User: The target is a phage tail protein from Bacillota, and the chain here may be only one domain of it. I also have a 68-residue minibinder to start from.
Target sequence: MAIAGFNGSVKIGAATTVSDIENWSLDIEAETLESNPFDGNGWRSAVAGIKGWSGSFEGTWKVSADTTGQKALQDALLAGTTLELRFYTNVTNYYSGTAYLTSMNVETPADDLVRITFDFQGTGALAYT
Starting binder sequence: SEEAERESERNSKESKALSDKVLKKIEAAGGDSKERARLELENAQILQNNSNKQKAVAEREKARRAAQ

Backbone model:
């Protein structure tokens, strides 16, 4: 299941807004395991398996100026460490969890500011508040 | 392995040092938007090179384990 936040914010922890992020995308996945009890009328049976979440967020490149936000994301990517991320759906509510930054992509549109996209892979639970 | 962990740490430290130098140049460029964009792409290449090096370390470690 994919969830997108347009004009929503991304934070590191409770207090640190990542500067100039314009949108985020969150993919929530649930694995199902086949448990086919073949004594019925031929319908497949399944139980829940491992859950995961991942996605990306993008905006204007500000790595050098946003030392607590975009720079911290770059540093975590380089170090292979986790951060607590929050993906706001409005001013009050958000998805949150611990994640690794898995990539950073930079684009230079011909008539716009330099763009940056961060990809992440969640580890552990994702909560909604 | 300990050797793979040391190589990975070295790769990260070298990439961070290169990136920090480029980030300082970006701040020094001020309002020169073409120079800033060029430097921002240079920084992105540093991170991509780090990713490639880390993948190589991981692949060699995986191959080493498979040969045991």
């Amino acid at each position: 299941m994919a969830i997108a936040g347009f004009n929503g914010s991304v934070k590191i922890g409770a207090a640190t807004t990542v500067s100039d992020i314009e949108n985020w995308s969150l993919d929530i996945e649930a694995e199902t395991l086949e448990s086919n009890p073949f004594d019925g009328n031929g319908w497949r049976s399944a139980v829940a398996g491992i859950k995961g979440w991942s996605g990306s967020f993008e905006g204007t490149w500000k790595v050098s100026a946003d030392t607590t936000g975009q720079k911290a994301l770059q540093d975590a990517l380089l170090a292979g460490t986790t951060l607590e991320l929050r993906f706001y759906t409005n001013v009050t509510n958000y998805y949150s969890g611990t994640a690794y930054l898995t990539s950073m992509n930079v684009e230079t549109p011909a008539d716009d500011l330099v763009r940056i996209t961060f990809d992440f892979q969640g580890t552990g639970a994702l909560a909604y508040t | 392995s300990e050797e793979a962990e040391r190589e990975s740490e070295r790769n990260s430290k070298e990439s961070k040092a290169l990136s920090d130098k480029v980030l300082k140049k970006i701040e020094a460029a001020g309002g020169d938007s073409k120079e800033r964009a060029r430097l921002e792409l240079e920084n992105a290449q540093i991170l991509q090179n780090n990713s490639n090096k880390q993948k190589a370390v991981a692949e060699r470690e995986k191959a080493r384990r498979a040969a045991q």
Where does the binder sit, and what holds it there?

Advisor: It sits on a patch of the target built from several elements: W61, V63 and S64 in a loop, K71, Q74, D75 and L78 on a helix, M104 and V106 on strands, and T108 and V114 in further loops. The patch mixes greasy surface with polar and charged groups.

The binder meets it with two helices. On helix 1, S12 hydrogen-bonds to the backbone of target L78, K16 pairs with target D75, S19 hydrogen-bonds to target Q74, D20 pairs with target K71, and E27 hydrogen-bonds to target S64. L23 and I26 pack around target W61 and S64. On helix 2, E40 packs against target W61 and V114, L41 against T108, A44 against V106, L47 against Q74, L78 and M104, and N50 against L78, while N43 hydrogen-bonds to Q74.

Every structure and every binding effect we discuss is computed, read from a structure prediction model's view of the interface, and none is measured. Whether any of these designs really binds is unknown.

User: The starting design is the first incumbent, then. Round one is S12F, near the start of helix 1. What does a phenylalanine do there?

Advisor: S12F is predicted to weaken binding by a wide margin, so the incumbent stays. S12 uses its side chain to hydrogen-bond to the backbone of target L78. With F12, the model finds no placement it trusts. A likely reason is that phenylalanine cannot make that hydrogen bond and is far bulkier than serine.

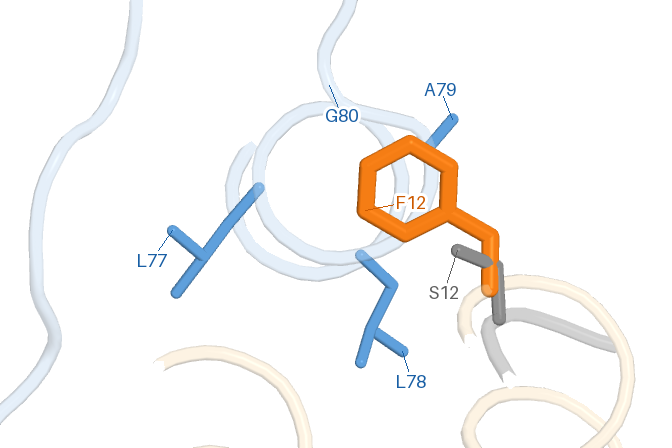
Close-up of S12F, with the old side chain in gray, the new one in orange and target residues L77, L78, A79 and G80 in blue. Each close-up shows one of several predicted models, with close polar atoms joined by dashes; some don't hold up in repeat predictions, and the text doesn't count them.

User: The next round pairs two swaps on helix 2, A37M and L47F. A37 is close to target V114, and L47 lies over target L78. How does the pair do?

Advisor: The pair comes out far behind in the prediction, and the incumbent holds. A37 has only a marginal contact with target V114, whereas L47 packs on target Q74, L78 and M104. Neither new side chain gets a reliable position. Both are larger than what they replace, so crowding is a possible cause, but nothing here separates one swap from the other.

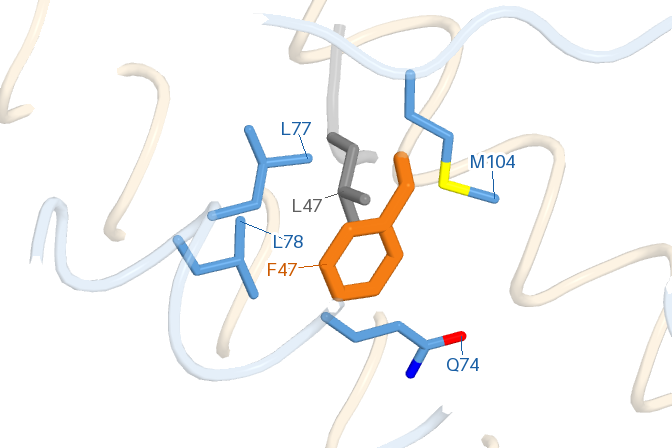
Close-up of L47F, with target residues Q74, L77, L78 and M104.

User: Now K16W on helix 1. K16 sits between two target charges, K71 and D75. What happens with tryptophan?

Advisor: Predicted affinity is much lower, and the swap is dropped. K16 forms a salt bridge with target D75, even though the like charge of target K71 is close by. The model cannot place W16 with confidence. Tryptophan carries no charge, so the loss of the pairing with D75 probably matters.

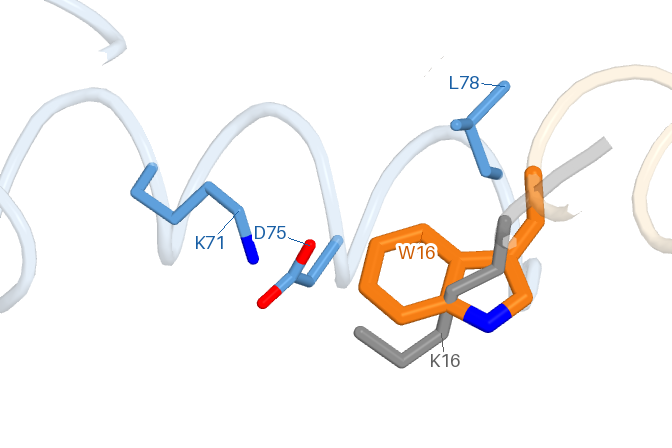
Close-up of K16W, with target residues K71, D75 and L78.

User: Back to position 47, this time alone: L47M. Both side chains are hydrophobic and similar in size. Does it make a difference?

Advisor: It does: L47M is predicted to strengthen binding greatly, and the design carrying M47 becomes the incumbent. L47 packs on target Q74, L78 and M104; M47 keeps all three and adds target L77. Methionine's longer, more flexible side chain plausibly lets it cover more of this greasy surface.

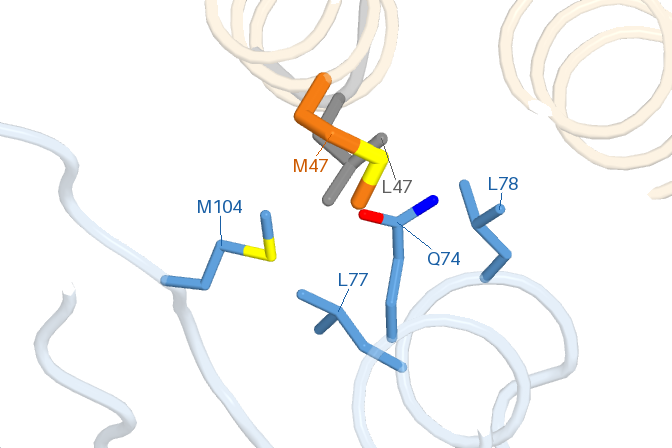
Close-up of L47M, with target residues Q74, L77, L78 and M104.

User: With M47 in place, the next round joins S12D on helix 1 with M47Y on helix 2. What does the prediction say?

Advisor: This double swap comes out far behind, so M47 and S12 both remain. S12 still holds the backbone of target L78 by a hydrogen bond, and M47 packs on target Q74, L77, L78 and M104. In the variant, neither D12 nor Y47 has a dependable position. Tyrosine is bulkier and more polar than methionine, and aspartate brings a negative charge; either could be at fault, and the round cannot say which.

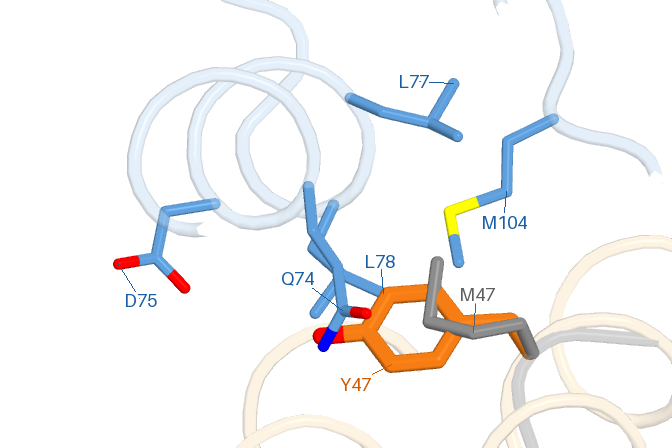
Close-up of M47Y, the variant laid onto the earlier design's pose, with target residues Q74, D75, L77, L78 and M104.

User: Another pair on helix 2: N43R together with M47L, which puts the original leucine back. N43 lies near target W61 and Q74. Where does that land?

Advisor: Predicted affinity is much lower, and the incumbent is unchanged. In the incumbent, N43 packs on target W61 and hydrogen-bonds to target Q74, while M47 covers its four-residue patch. Neither R43 nor L47 is placed with confidence. M47L undoes a swap that helped on its own, so it probably accounts for part of the loss; what N43R adds remains open.

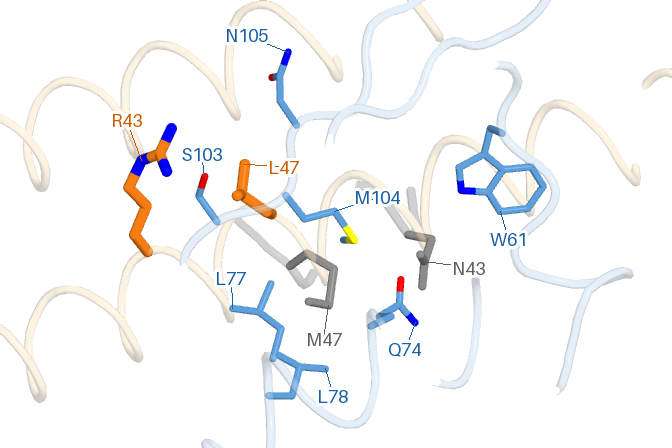
Close-up of N43R and M47L, with target residues W61, Q74, L77, L78, S103, M104 and N105.

User: K16W comes round again, now in the design with M47. Does the changed neighbourhood alter the answer?

Advisor: No, K16W is again predicted to weaken binding severely, and K16 stays. The lysine has the same role as before, a salt bridge to target D75 with target K71 nearby, and W16 again lacks a trustworthy position. The earlier inference still fits: an uncharged side chain cannot replace that pairing.

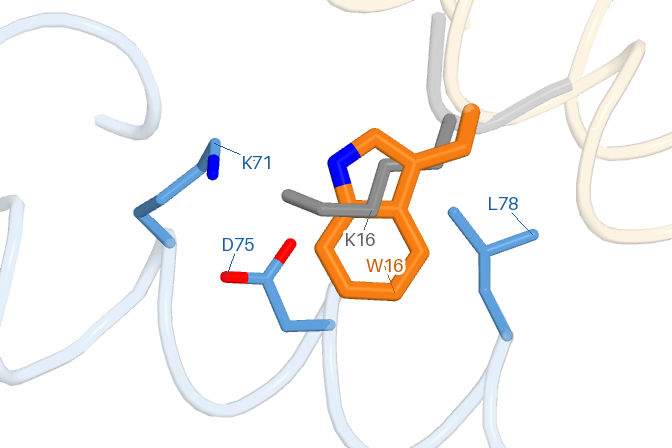
Close-up of K16W in the design with M47, with target residues K71, D75 and L78.

User: Then N43L by itself, swapping a polar side chain for a greasy one of similar size. How does it fare?

Advisor: It falls far behind the incumbent in the prediction and is not kept. N43 packs on target W61 and hydrogen-bonds to target Q74. The model reaches no firm placement for L43. Leucine's side chain cannot hydrogen-bond, so the lost link to Q74 is the likeliest reason.

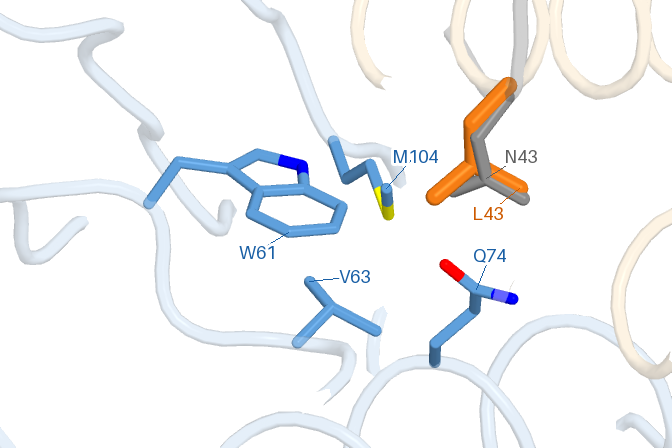
Close-up of N43L, the variant laid onto the earlier design's pose, with target residues W61, V63, Q74 and M104.

User: The next round is S15L on helix 1. S15 is at the edge of the contact with target L78. Does a larger hydrophobic side chain help?

Advisor: Predicted affinity drops a long way, so S15 remains. The serine makes only slight contact with target L78, which might suggest room for something greasier. Yet L15 has no position the model is sure of. Leucine's extra bulk may be hard to fit here, though the contacts themselves don't show why the loss is so large.

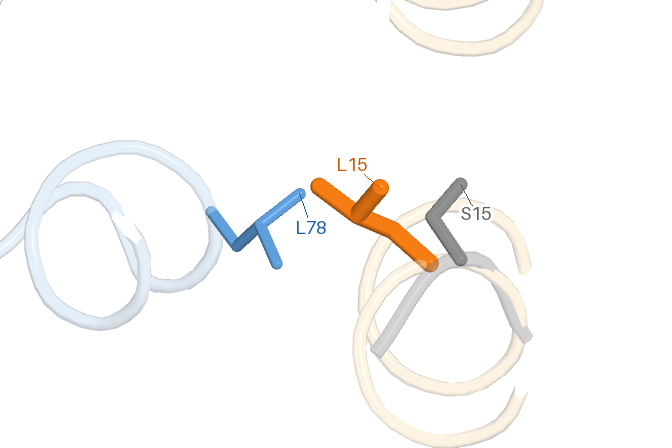
Close-up of S15L, the variant laid onto the earlier design's pose, with target residue L78.

User: Now two swaps, one on each helix: E27D, near target S64, and N50S, over target L78. What becomes of them?

Advisor: Together they are predicted to weaken binding heavily, and neither is carried forward. E27 hydrogen-bonds to target S64 and packs on S64 and A65; D27 keeps only a faint touch on S64. N50 packs on target L78, and S50 hardly reaches it. Both replacements are shorter, which fits the lost contact at both sites, but the cost can't be divided between them.

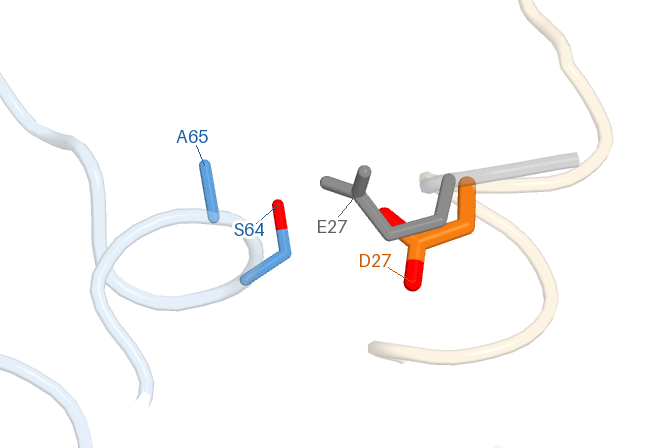
Close-up of E27D, with target residues S64 and A65.

User: S19R is next, in the middle of helix 1, facing target Q74. Can arginine take over from serine?

Advisor: Not according to the prediction, where S19R comes out far behind and the incumbent stands. S19 makes a hydrogen bond to target Q74. Arginine could in principle hydrogen-bond too, but no confident arrangement emerges for R19. Its much greater size and its positive charge are the plain differences, and size may be the problem.

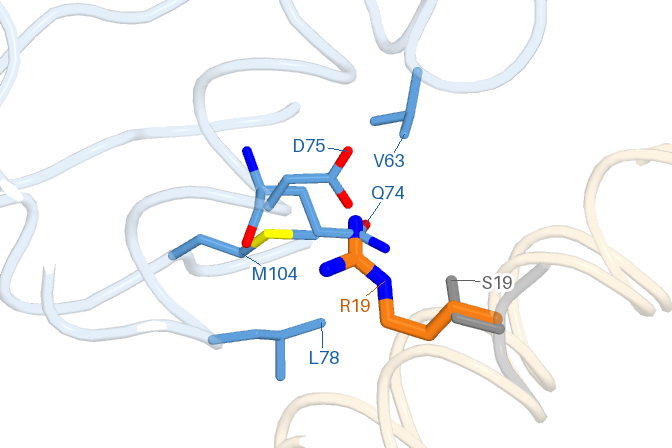
Close-up of S19R, the variant laid onto the earlier design's pose, with target residues V63, Q74, D75, L78 and M104.

User: On helix 2, E40Y puts an aromatic ring near target W61 and V114. Does that suit them?

Advisor: The model says otherwise: E40Y has much lower predicted affinity, and E40 is retained. The glutamate packs on target W61 and V114, and Y40 is left without a reliable position. An aromatic side chain near a tryptophan sounds attractive, but the swap also removes a charge and adds bulk. The contacts don't settle which of these matters.

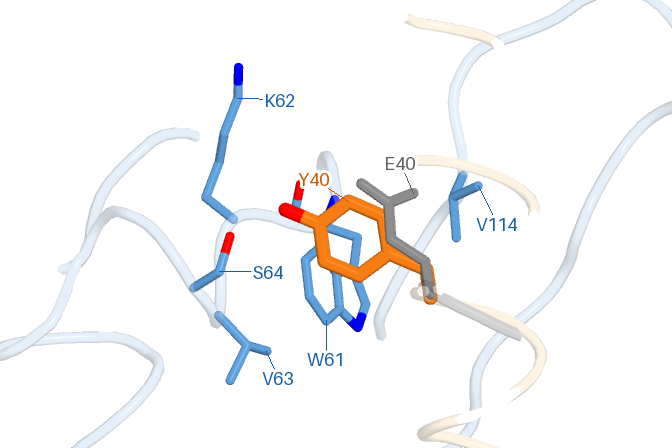
Close-up of E40Y, the variant laid onto the earlier design's pose, with target residues W61, K62, V63, S64 and V114.

User: Position 50 returns on its own, as N50F. The asparagine there packs on target L78. What does phenylalanine do?

Advisor: N50F is predicted to strengthen binding, a clear gain, and the design with M47 and F50 is the new incumbent. F50 packs on target L78, as N50 does, and binder K16 now packs on L78 as well. Phenylalanine is larger and far more hydrophobic than asparagine, so it is probably a better partner for a leucine.

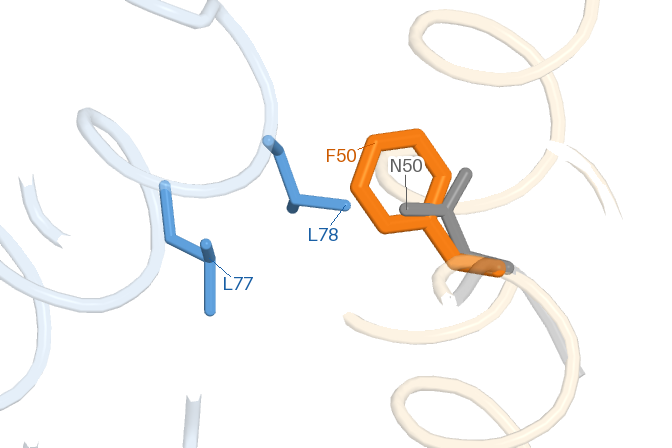
Close-up of N50F, with target residues L77 and L78.

User: From there, S12W on helix 1 is combined with L41Q on helix 2, where L41 meets target T108. How does this round turn out?

Advisor: It comes out far behind in the prediction, and S12 and L41 are kept. S12 hydrogen-bonds to the backbone of target L78, and L41 packs on target T108. Neither W12 nor Q41 is positioned with any certainty. Tryptophan is too different from serine in size to be a simple replacement, and glutamine is more polar than leucine, but the two effects can't be told apart.

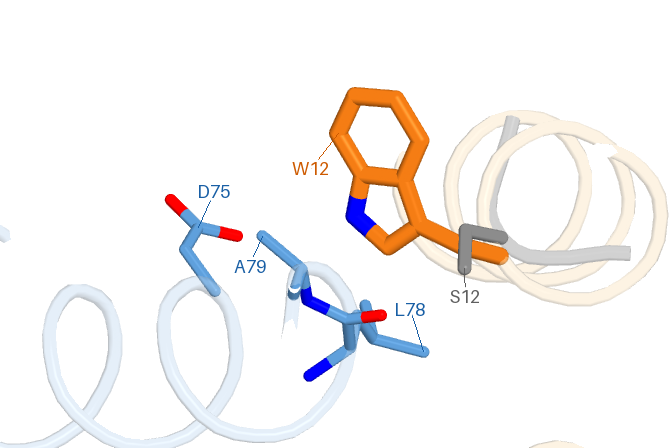
Close-up of S12W, with target residues D75, L78 and A79.

User: Next come K25E and E27N, both on helix 1. K25 has no lasting contact with the target, and E27 works on target S64. What is the result?

Advisor: The pair comes out ahead, a clear improvement, and both swaps join the incumbent. E25, like K25, makes no steady contact with the target. E27 hydrogen-bonds to target S64 and packs on it; N27 does the same and adds a hydrogen bond to the backbone of S64. That extra bond makes N27 the more visible candidate for the gain, but K25E is not tested alone, so its share is unknown.

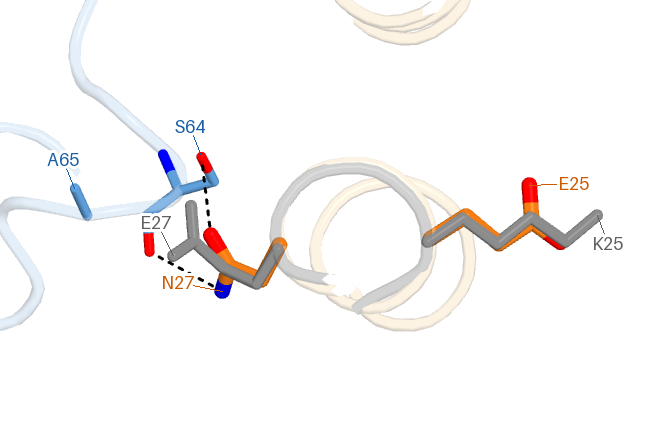
Close-up of K25E and E27N, with target residues S64 and A65.

User: Position 27 again: N27K, a longer and positively charged side chain beside target S64. Does it hold on?

Advisor: No, predicted affinity is far lower, and N27 stays. Asparagine's two hydrogen bonds, one to target S64 and one to its backbone, both disappear, as does the packing. K27 merely grazes target S64 and T67. Lysine's length and charge seem a poor match for this small polar spot.

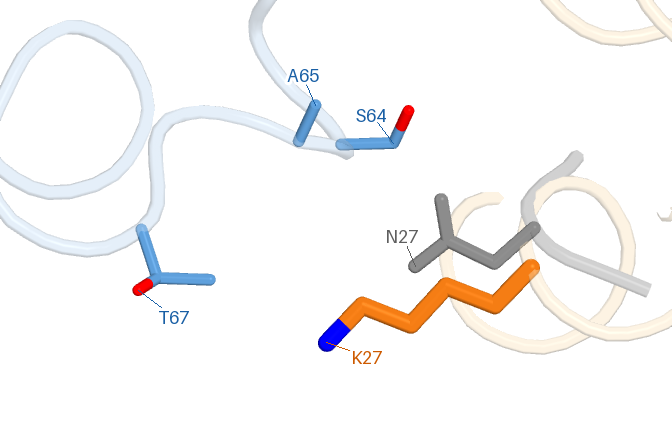
Close-up of N27K, with target residues S64, A65 and T67.

User: S15V gives position 15 a smaller hydrophobic side chain than leucine. What does the prediction make of it?

Advisor: S15V is predicted to weaken binding, plainly though less drastically than many of the other swaps, so S15 survives. Oddly, the local contact improves: S15 only skims target L78, while V15 packs on it. The contacts therefore don't explain the loss.

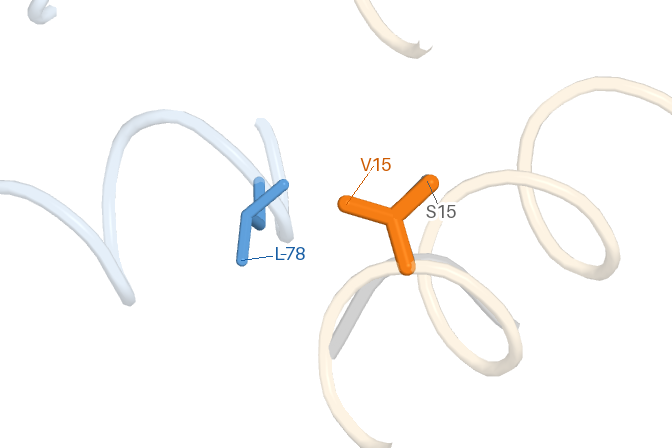
Close-up of S15V, with target residue L78.

User: And N27L, a side chain close in size to asparagine but purely hydrophobic?

Advisor: It is predicted to cost a great deal of affinity, and the incumbent keeps N27. The asparagine hydrogen-bonds to target S64 and to its backbone and packs on it, whereas L27 gets no secure placement. Leucine's side chain can form neither hydrogen bond, which is the likely reason.

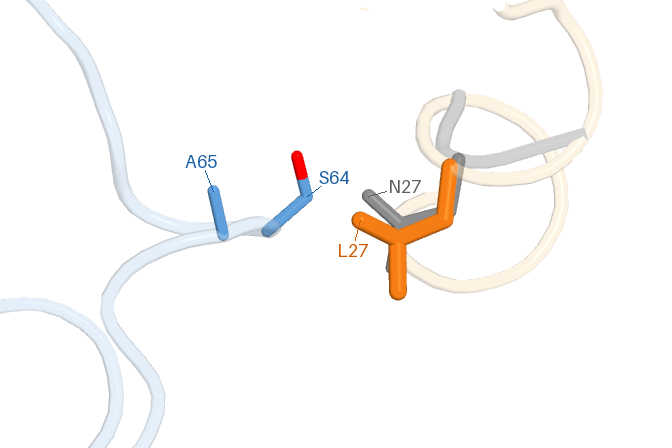
Close-up of N27L, the variant laid onto the earlier design's pose, with target residues S64 and A65.

User: So which design stands at the end?

Advisor: The best is the incumbent carrying L47M, N50F, K25E and E27N. Its predicted affinity is far higher than the starting design's, and its predicted interface is confident.
Final binder sequence: SEEAERESERNSKESKALSDKVLKEINAAGGDSKERARLELENAQIMQNFSNKQKAVAEREKARRAAQ

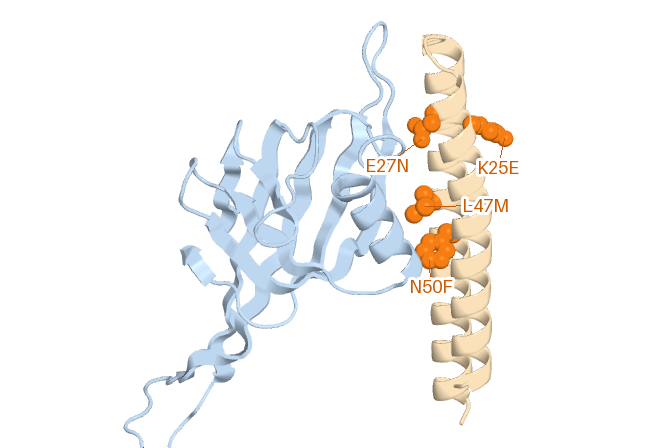
The whole final complex, with the target in pale blue, the binder in pale orange and the side chains that differ from the start as orange spheres.

User: What does this target want from a binder?

Advisor: The predictions favor greasy side chains on helix 2 over the target's L77, L78 and M104. At position 47, a flexible methionine does best; leucine is weaker, and the aromatic swaps fail, though only alongside other changes. At position 50, phenylalanine over target L78 beats asparagine.

Elsewhere they favor small or polar side chains that match a specific partner. Position 12 suits a serine that can reach the backbone of target L78; phenylalanine alone fails there, while aspartate and tryptophan are tried only in company. Position 19 suits a small serine beside target Q74, and position 43 an asparagine that bonds to Q74. Position 27 wants a side chain that hydrogen-bonds to target S64, with asparagine the leading choice and lysine and leucine both poor. Position 16 wants the positive charge that pairs with target D75, since tryptophan fails there twice.

The main thing to avoid is adding bulk or grease simply because a greasy residue is nearby. Both hydrophobic swaps at position 15 lose, even though valine gains contact with target L78, and tyrosine at position 40 loses beside target W61. Some questions stay open: what K25E contributes, and how much harm L41Q, N43R or A37M does alone. L23, I26, D20 and A44 also touch the target but are never varied, so their contacts are a reason to keep them, not proof that they are the best choice.